Mutating a minibinder against a SPOR domain-containing protein

The starting design is a 94-residue minibinder that pairs its fourth strand with the target's backbone and rests its first helix alongside. The target is a SPOR domain-containing protein from Sphingobacteriales bacterium UPWRP_1. All structures here are models, and the effects on binding are computed estimates, untested by experiment.

Target sequence: MKKTILYMVVAVTVLWGGCRHGKKTQVSPQPPATEIITPLPPEQPPAALIGGYTKDQIYFKVQIGAFVVPVAENDAFFTNVTGEEIRIDISPQGMYRYTVGRYNSYEQADLIKAELKRRGYTDAFVVAYGYDDKRIEMPMPELLKLYNSIK

Starting binder: DGYVYPPTFHEKLSKEDLRDLIEFLKEIAENSSSISLAERLKELKEKLKKFFEENSDSSDGYKVPVYISLDGDRVTVRVRFYYGDDYETITLRL

The two are predicted to dock like this:
């Protein structure tokens, strides 16, 4: 019927980005003529937040699987990532997401994804996190469009 | 890419219907049965068929192929949803 699994994550991320937004609302009383139309400090163009983060606050991992039921520690699923640091992230819907690595660029993570697919992790895909280790739940194509539009 | 098998279901779902599919799979996982593997597979396919019959009219959303496979004594369901040429996969192992 109606359960909003995909939306709950986006709402959390937006709230974090909004905190920076609020400090601009009350400050505009100083009237340098030109700046009234561009509040100052500025500038950043808004940081063009991506799920509540600036570009520099985002890092990437490779998710090797997402499971409704947790995978036992001795499961054969982990055979080809022995020696990798595997992290487990529990989605708001209670799904168990298994990730490896921490990469500062999408391109680097994408190379690791390709290697993991060759090892048999055919469902591997790149995912994004904020500096505070919260998963950015935006679909990756949408995230990358925004990410690549920002210097 | 991925699986040698064709998907068991190959429908399009809106974002809302995809959410409903994921919740439906969670309910199946919570209600797993001690019946035989063959009967679990049959029941799963019938439930998914009914789900898609009820929701297929929301047809301009994401492509959501569903792959059902057997791995020993387990039934594995993979739901792929595509964003153009890219995709994400969610797995249920029963």
């Amino acid at each position: 019927m109606k359960k909003t699994i995909l939306y709950m994550v986006v709402a959390v991320t937006v709230l974090w980005g909004g905190c920076r937004h609020g400090k601009k609302t009350q400050v505009s009383p100083q009237p340098p003529a030109t700046e009234i139309i561009t509040p100052l400090p500025p500038e950043q163009p808004p940081a063009a937040l991506i799920g509540g983060y600036t570009k520099d606050q985002i890092y990437f991992k490779v998710q090797i699987g997402a499971f409704v039921v947790p995978v036992a520690e001795n499961d054969a699923f982990f055979t080809n990532v022995t020696g990798e640091e595997i992290r487990i992230d529990i989605s708001p819907q209670g799904m168990y997401r298994y990730t490896v690595g921490r990469y500062n660029s999408y391109e680097q993570a994408d190379l690791i994804k390709a290697e993991l697919k060759r090892r048999g992790y055919t469902d591997a895909f790149v995912v994004a996190y904020g500096y505070d280790d919260k998963r950015i739940e935006m679909p990756m194509p949408e995230l990358l469009k925004l990410y690549n539009s920002i210097k | 890419d991925g699986y040698v098998y064709p998907p068991t279901f190959h429908e399009k779902l809106s974002k809302e219907d995809l959410r409903d599919l994921i919740e439906f799979l969670k309910e199946i996982a919570e209600n797993s049965s001690s019946i035989s593997l063959a009967e679990r597979l049959k029941e799963l396919k019938e439930k998914l068929k009914k789900f898609f019959e009820e929701n297929s009219d929301s047809s301009d959303g994401y492509k959501v192929p569903v792959y059902i496979s057997l791995d020993g004594d387990r039934v594995t369901v993979r739901v792929r949803f595509y964003y153009g040429d890219d995709y994400e996969t969610i797995t249920l192992r029963l």

Binder T91 makes the pairing, through backbone hydrogen bonds to target A66 and V68. Binder I22 and I90 lie against target M95, while binder R74 and R93 form salt bridges with target D75. Each variant mutates the binder and is compared with the baseline, the best design so far.

The first variant combines R to A at position 19, E to F at 43, P to E at 65 and I to V at 90. Of these, only I90 has a steady partner, target M95. The variant is predicted to bind far better and becomes the baseline. The binder shifts, V90 meets target A66, F67, V68 and M95, A19 touches target Q93, and binder F81 reaches target M95. F43 and E65 make no lasting contact. Smaller side chains at 19 and 90 may allow a closer fit, though no mutation can be credited alone.

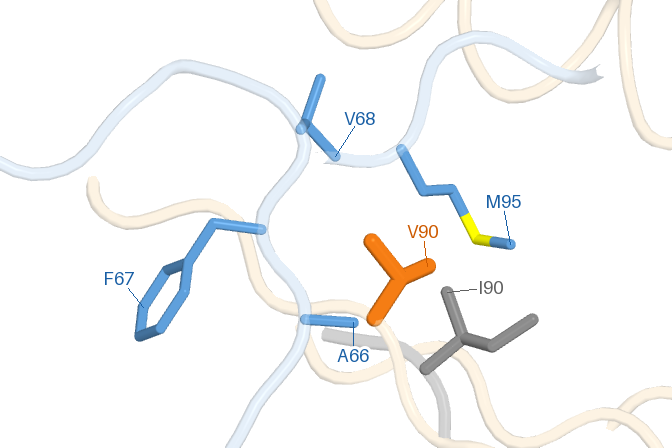
I to V at position 90, old side chain in gray and new in orange, with target A66, F67, V68 and M95 in blue. Dashes in these pictures mark polar contacts in a single prediction; the text follows the consensus of the predictions, so the two can differ.

R to M at position 78 replaces a third-strand residue with no steady target contact. This is a far poorer predicted binder. M78 grazes target D123, and hydrogen bonds from binder Y3 to target D123 and binder E88 to target Q63 disappear. A positive charge near the aspartate may help hold these together.

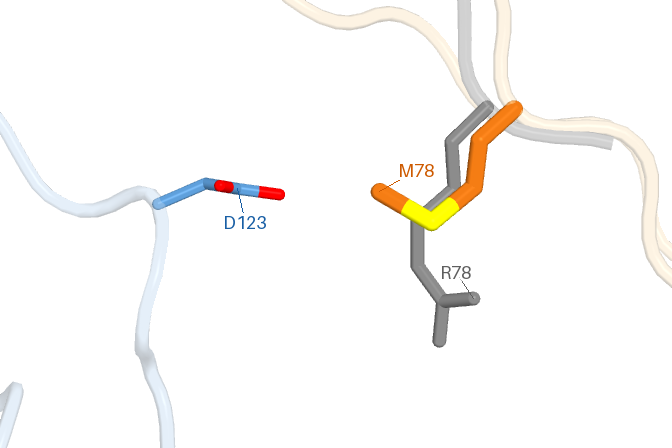
R to M at position 78, with target D123.

Y to M at position 83 alters a third-strand residue resting on target P139. The mutation is predicted to be tolerated, with no real gain, and the baseline stays. M83 keeps the contact, suggesting that the ring is dispensable.

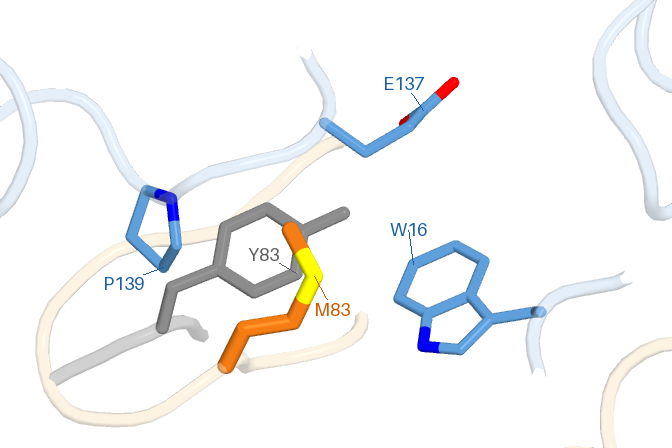
Y to M at position 83, with target W16, E137 and P139.

T to S at position 91 trims the pairing residue, which also leans on target F67. Predicted binding is worse. Serine keeps the same contacts, so they offer no explanation; threonine's stronger preference for strands may matter.

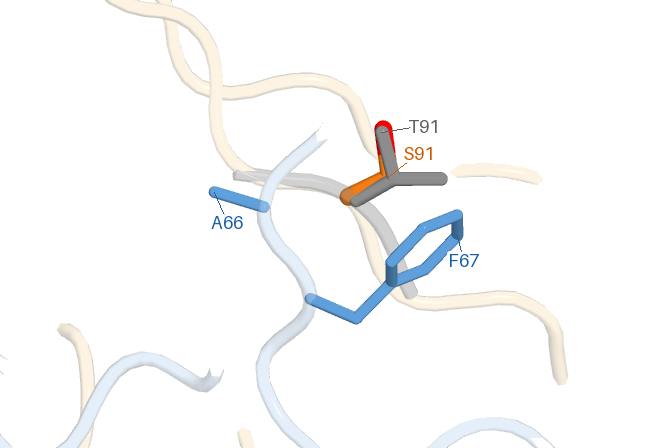
T to S at position 91, with target A66 and F67.

Y to V at position 83 revisits the contact with target P139. The variant is predicted to bind worse. V83 still touches the proline. Binder Y3 stops packing against target D123, but it did so with methionine too, so valine's short, branched shape is the likelier cause.

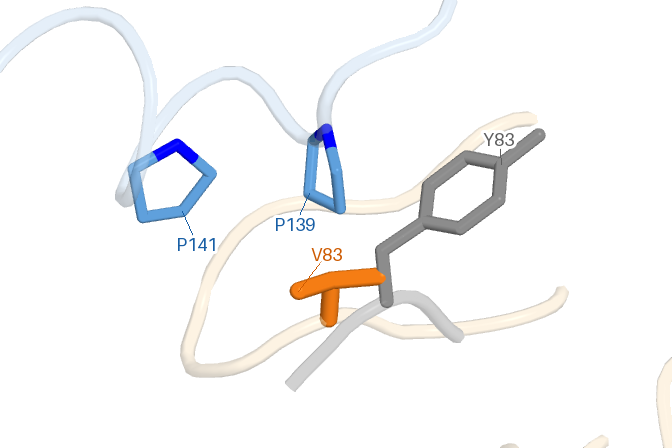
Y to V at position 83, with target P139 and P141.

Y to K at position 3 replaces a loop residue that lies against target D123 and hydrogen bonds to it. This is predicted to be damaging. K3 finds no steady partner, and a new salt bridge from binder R78 to that aspartate apparently does not make up for the tyrosine.

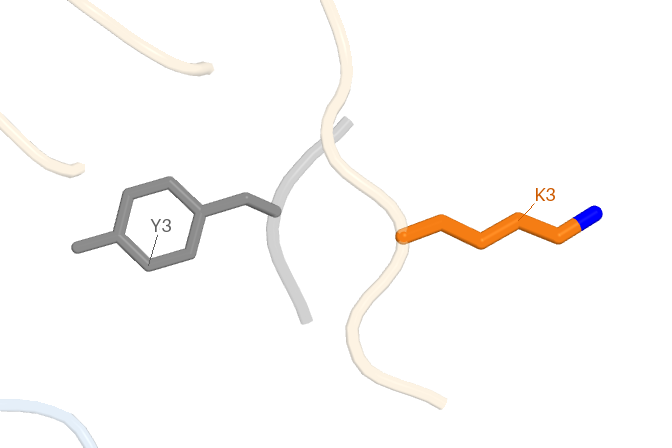
Y to K at position 3, with the old binder superimposed on the new pose.

L to R at position 25 changes a first-helix residue touching target V68. The result is a far poorer predicted binder that cannot be placed reliably. A charged group probably suits this nonpolar patch badly.

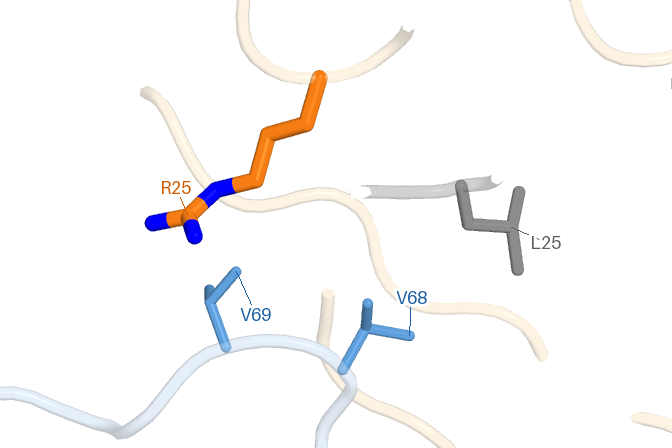
L to R at position 25, overlaid on the earlier pose, with target V68 and V69.

One helical turn along, A to Y at position 29 enlarges a residue with no steady target contact. The mutation is predicted to be advantageous and joins the baseline. Y29 reaches target V69, plausibly extending the nonpolar interface, and binder E88 gains a salt bridge to target R97, although binder Y3 loses its packing on target D123.

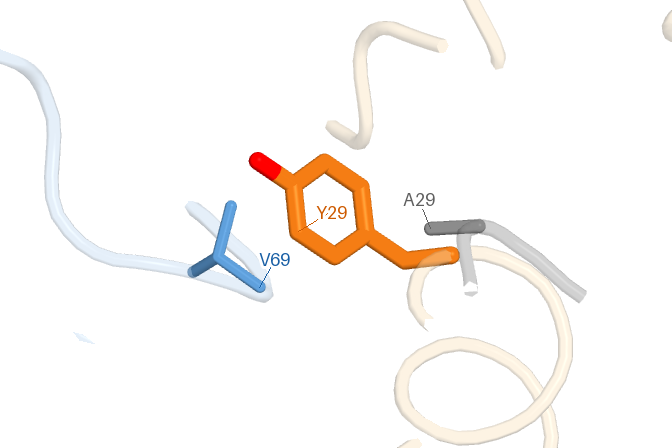
A to Y at position 29, with target V69.

The next variant has L to I at position 25, F to M at 81, Y to Q at 87 and T to A at 91. L25 touches target V68, F81 touches target M95, Y87 skims target T122, D123 and F125, and T91 makes the pairing. It is predicted to bind far worse. The binder shifts, positions 25 and 81 lose contact, and the backbone hydrogen bonds at 91 vanish. Those losses likely outweigh the contacts gained elsewhere.

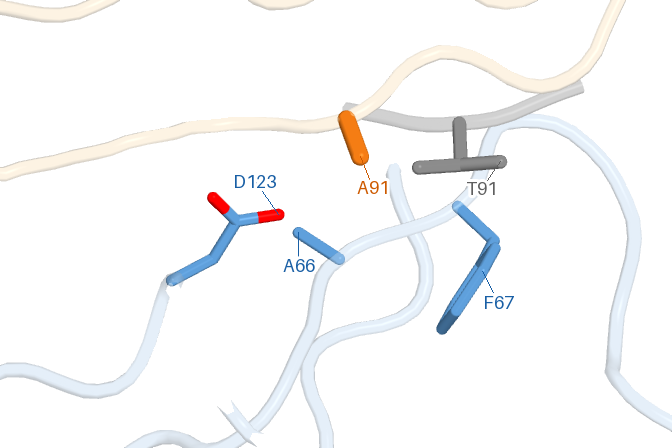
T to A at position 91, with target A66, F67 and D123.

L to Y at position 18, K to N at 26, Y to R at 29 and E to P at 88 come together. The old helix residues contact target Q93, V68, G94 and V69, and E88 contacts target Q63, R97 and F125. The set is predicted to be severely damaging, leaving the binder's placement uncertain. Proline cannot supply glutamate's polar bonds and may distort the strand, though its effect is not isolated.

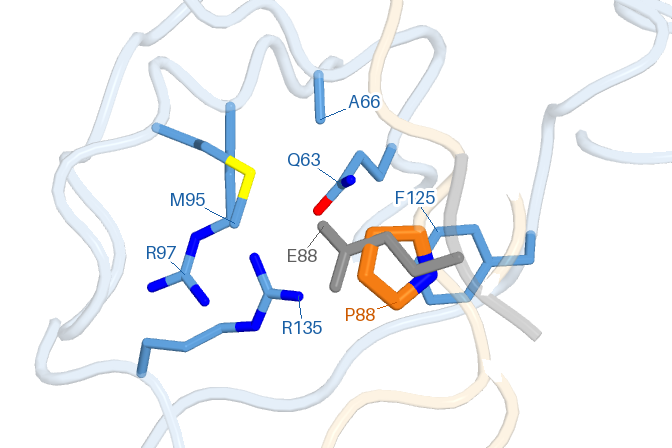
E to P at position 88, with target residues including Q63, R97 and F125.

F to L at position 81 swaps the third-strand ring lying against target M95. This is a better predicted binder and the new baseline. The contacts are unchanged and do not explain the gain; leucine may simply fit the methionine more comfortably.

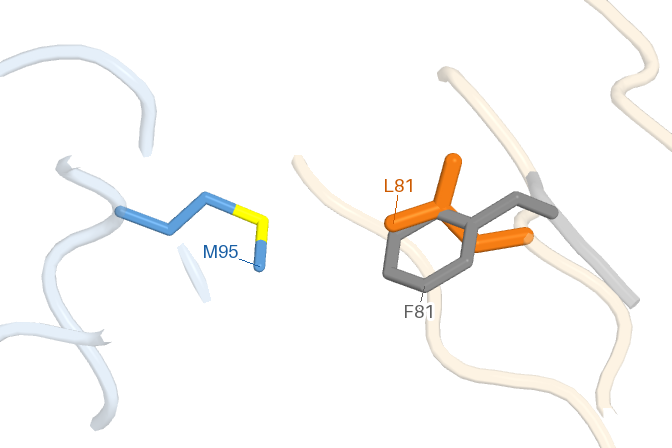
F to L at position 81, with target M95.

L to W at position 18, I to L at 22, L to Q at 25 and K to R at 26 rework the helix face that meets target V68, Q93, G94 and M95. Predicted binding is far worse, with no dependable arrangement of the complex. Bulk at 18 or polarity at 25 could be responsible.

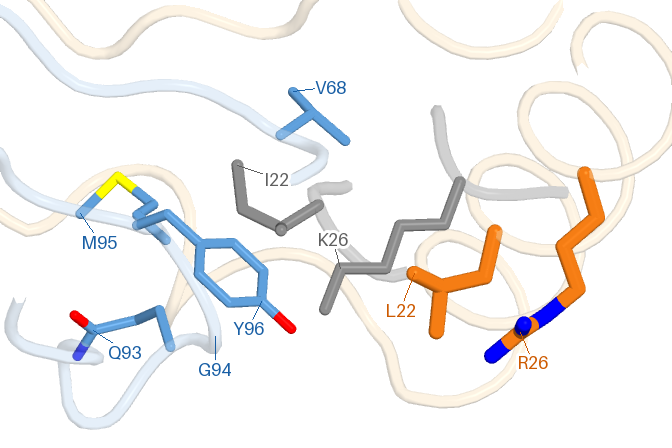
I to L at position 22 and K to R at 26, overlaid on the earlier pose, with target V68 and Q93 through Y96.

D to S at position 85 changes a loop residue with no regular target partner. Predicted binding is about the same, and the baseline stands. S85 only brushes target P141, probably too lightly to matter.

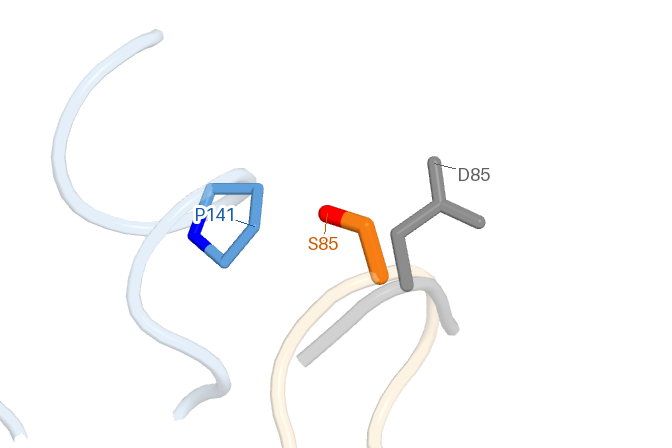
D to S at position 85, with target P141.

Another variant carries L to Y at position 18, A to V at 19, T to I at 91 and L to I at 92. L18 and A19 touch target Q93, T91 makes the pairing, and L92 touches target V68. It is a far poorer predicted binder. The strand contacts survive, but the binder shifts: its residues 18 and 22 leave target Q93, L25 leaves target V68, and K26 loses its hydrogen bond to target G94. The larger helix residues may be prying the helix away.

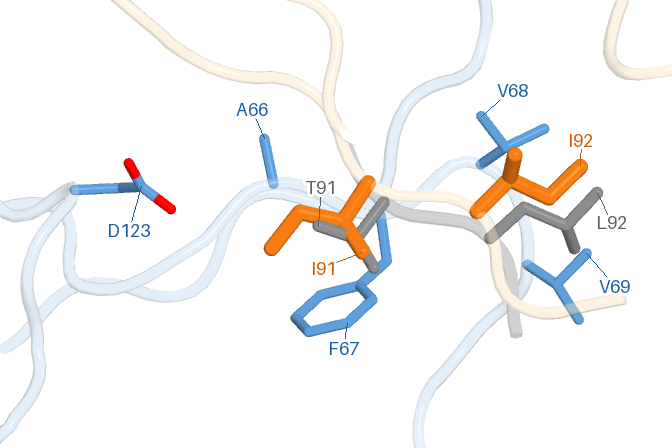
T to I at position 91 and L to I at 92, with target A66 through V69 and D123.

A to K at position 19, K to V at 26, E to M at 88 and V to L at 90 span both contact surfaces. The helix pair meets target Q93, V68 and G94, E88 bonds to target Q63 and R97, and V90 nestles among target A66 through V68 and M95. This variant is predicted to bind far worse, and its position is unresolved. Lost polar bonds and crowding at 19 and 90 are plausible causes.

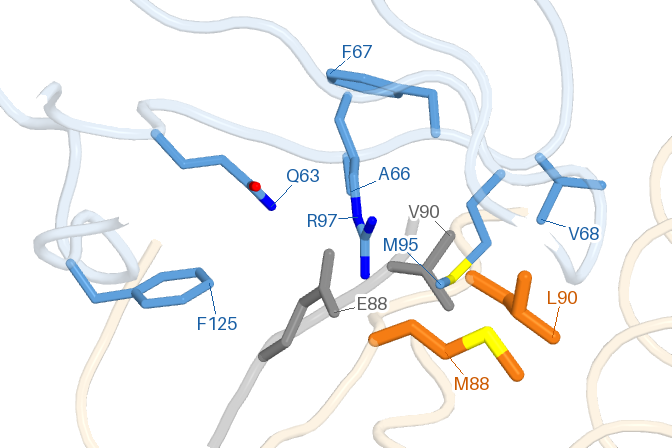
V to L at position 90 and E to M at 88, overlaid on the earlier pose, with target residues including Q63, F67, M95 and R97.

I to M at position 22 exchanges a helix residue touching target Q93 and M95. It is predicted to be tolerated, without improving on the baseline, and is not kept. M22 holds both contacts, so either nonpolar side chain seems to serve.

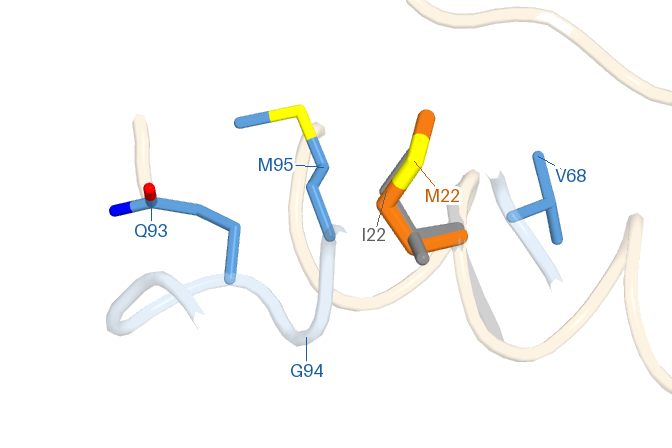
I to M at position 22, with target V68, Q93, G94 and M95.

L to K at position 18, K to I at 26, L to R at 92 and R to D at 93 each alter a charge. L18 touches target Q93, K26 and L92 touch target V68, K26 also bonds to target G94, and R93 pairs with target D75. The combination is predicted to be highly damaging and yields no trustworthy placement. Binder D93 may repel target D75, and R92 would bring charge to a nonpolar patch.

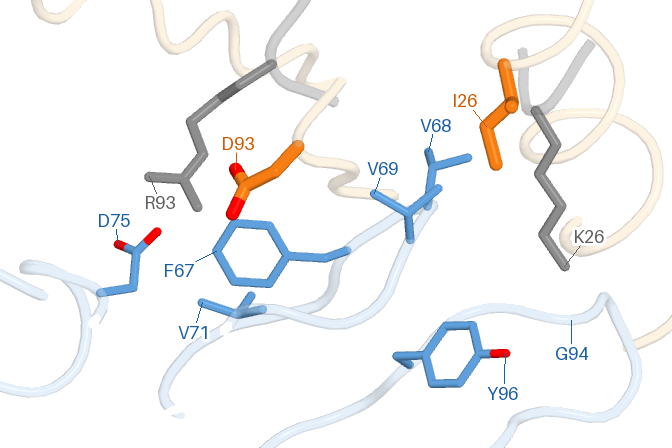
K to I at position 26 and R to D at 93, overlaid on the earlier pose, with target residues including V68, D75 and G94.

The best design carries A19, Y29, F43, E65, L81 and V90. It is predicted to bind far better than the start, with a confidently modeled interface.

Final binder: DGYVYPPTFHEKLSKEDLADLIEFLKEIYENSSSISLAERLKFLKEKLKKFFEENSDSSDGYKVEVYISLDGDRVTVRVRLYYGDDYETVTLRL

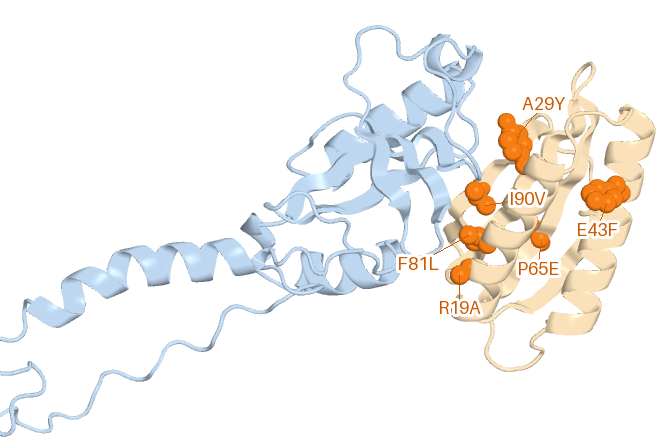
The final complex, with the target in pale blue, the binder in pale orange and side chains that differ from the start as orange spheres.

The predictions favor a binder strand paired with target A66 and V68, with threonine at 91 and a compact valine at 90. Around it they favor nonpolar binder side chains: leucines at 25 and 92 against target V68, leucine at 81 and isoleucine or methionine at 22 against target M95, and a tyrosine ring at 29 reaching target V69. Binder L18 and A19 sit against target Q93. The favored polar links join binder Y3 and T89 to target D123, K26 to target G94, E88 to target Q63 and R97, and R93 to target D75. On the binder, the predictions argue against charge at 25, valine at 83, serine at 91, losing Y3 or R78, and replacing several established contacts at once.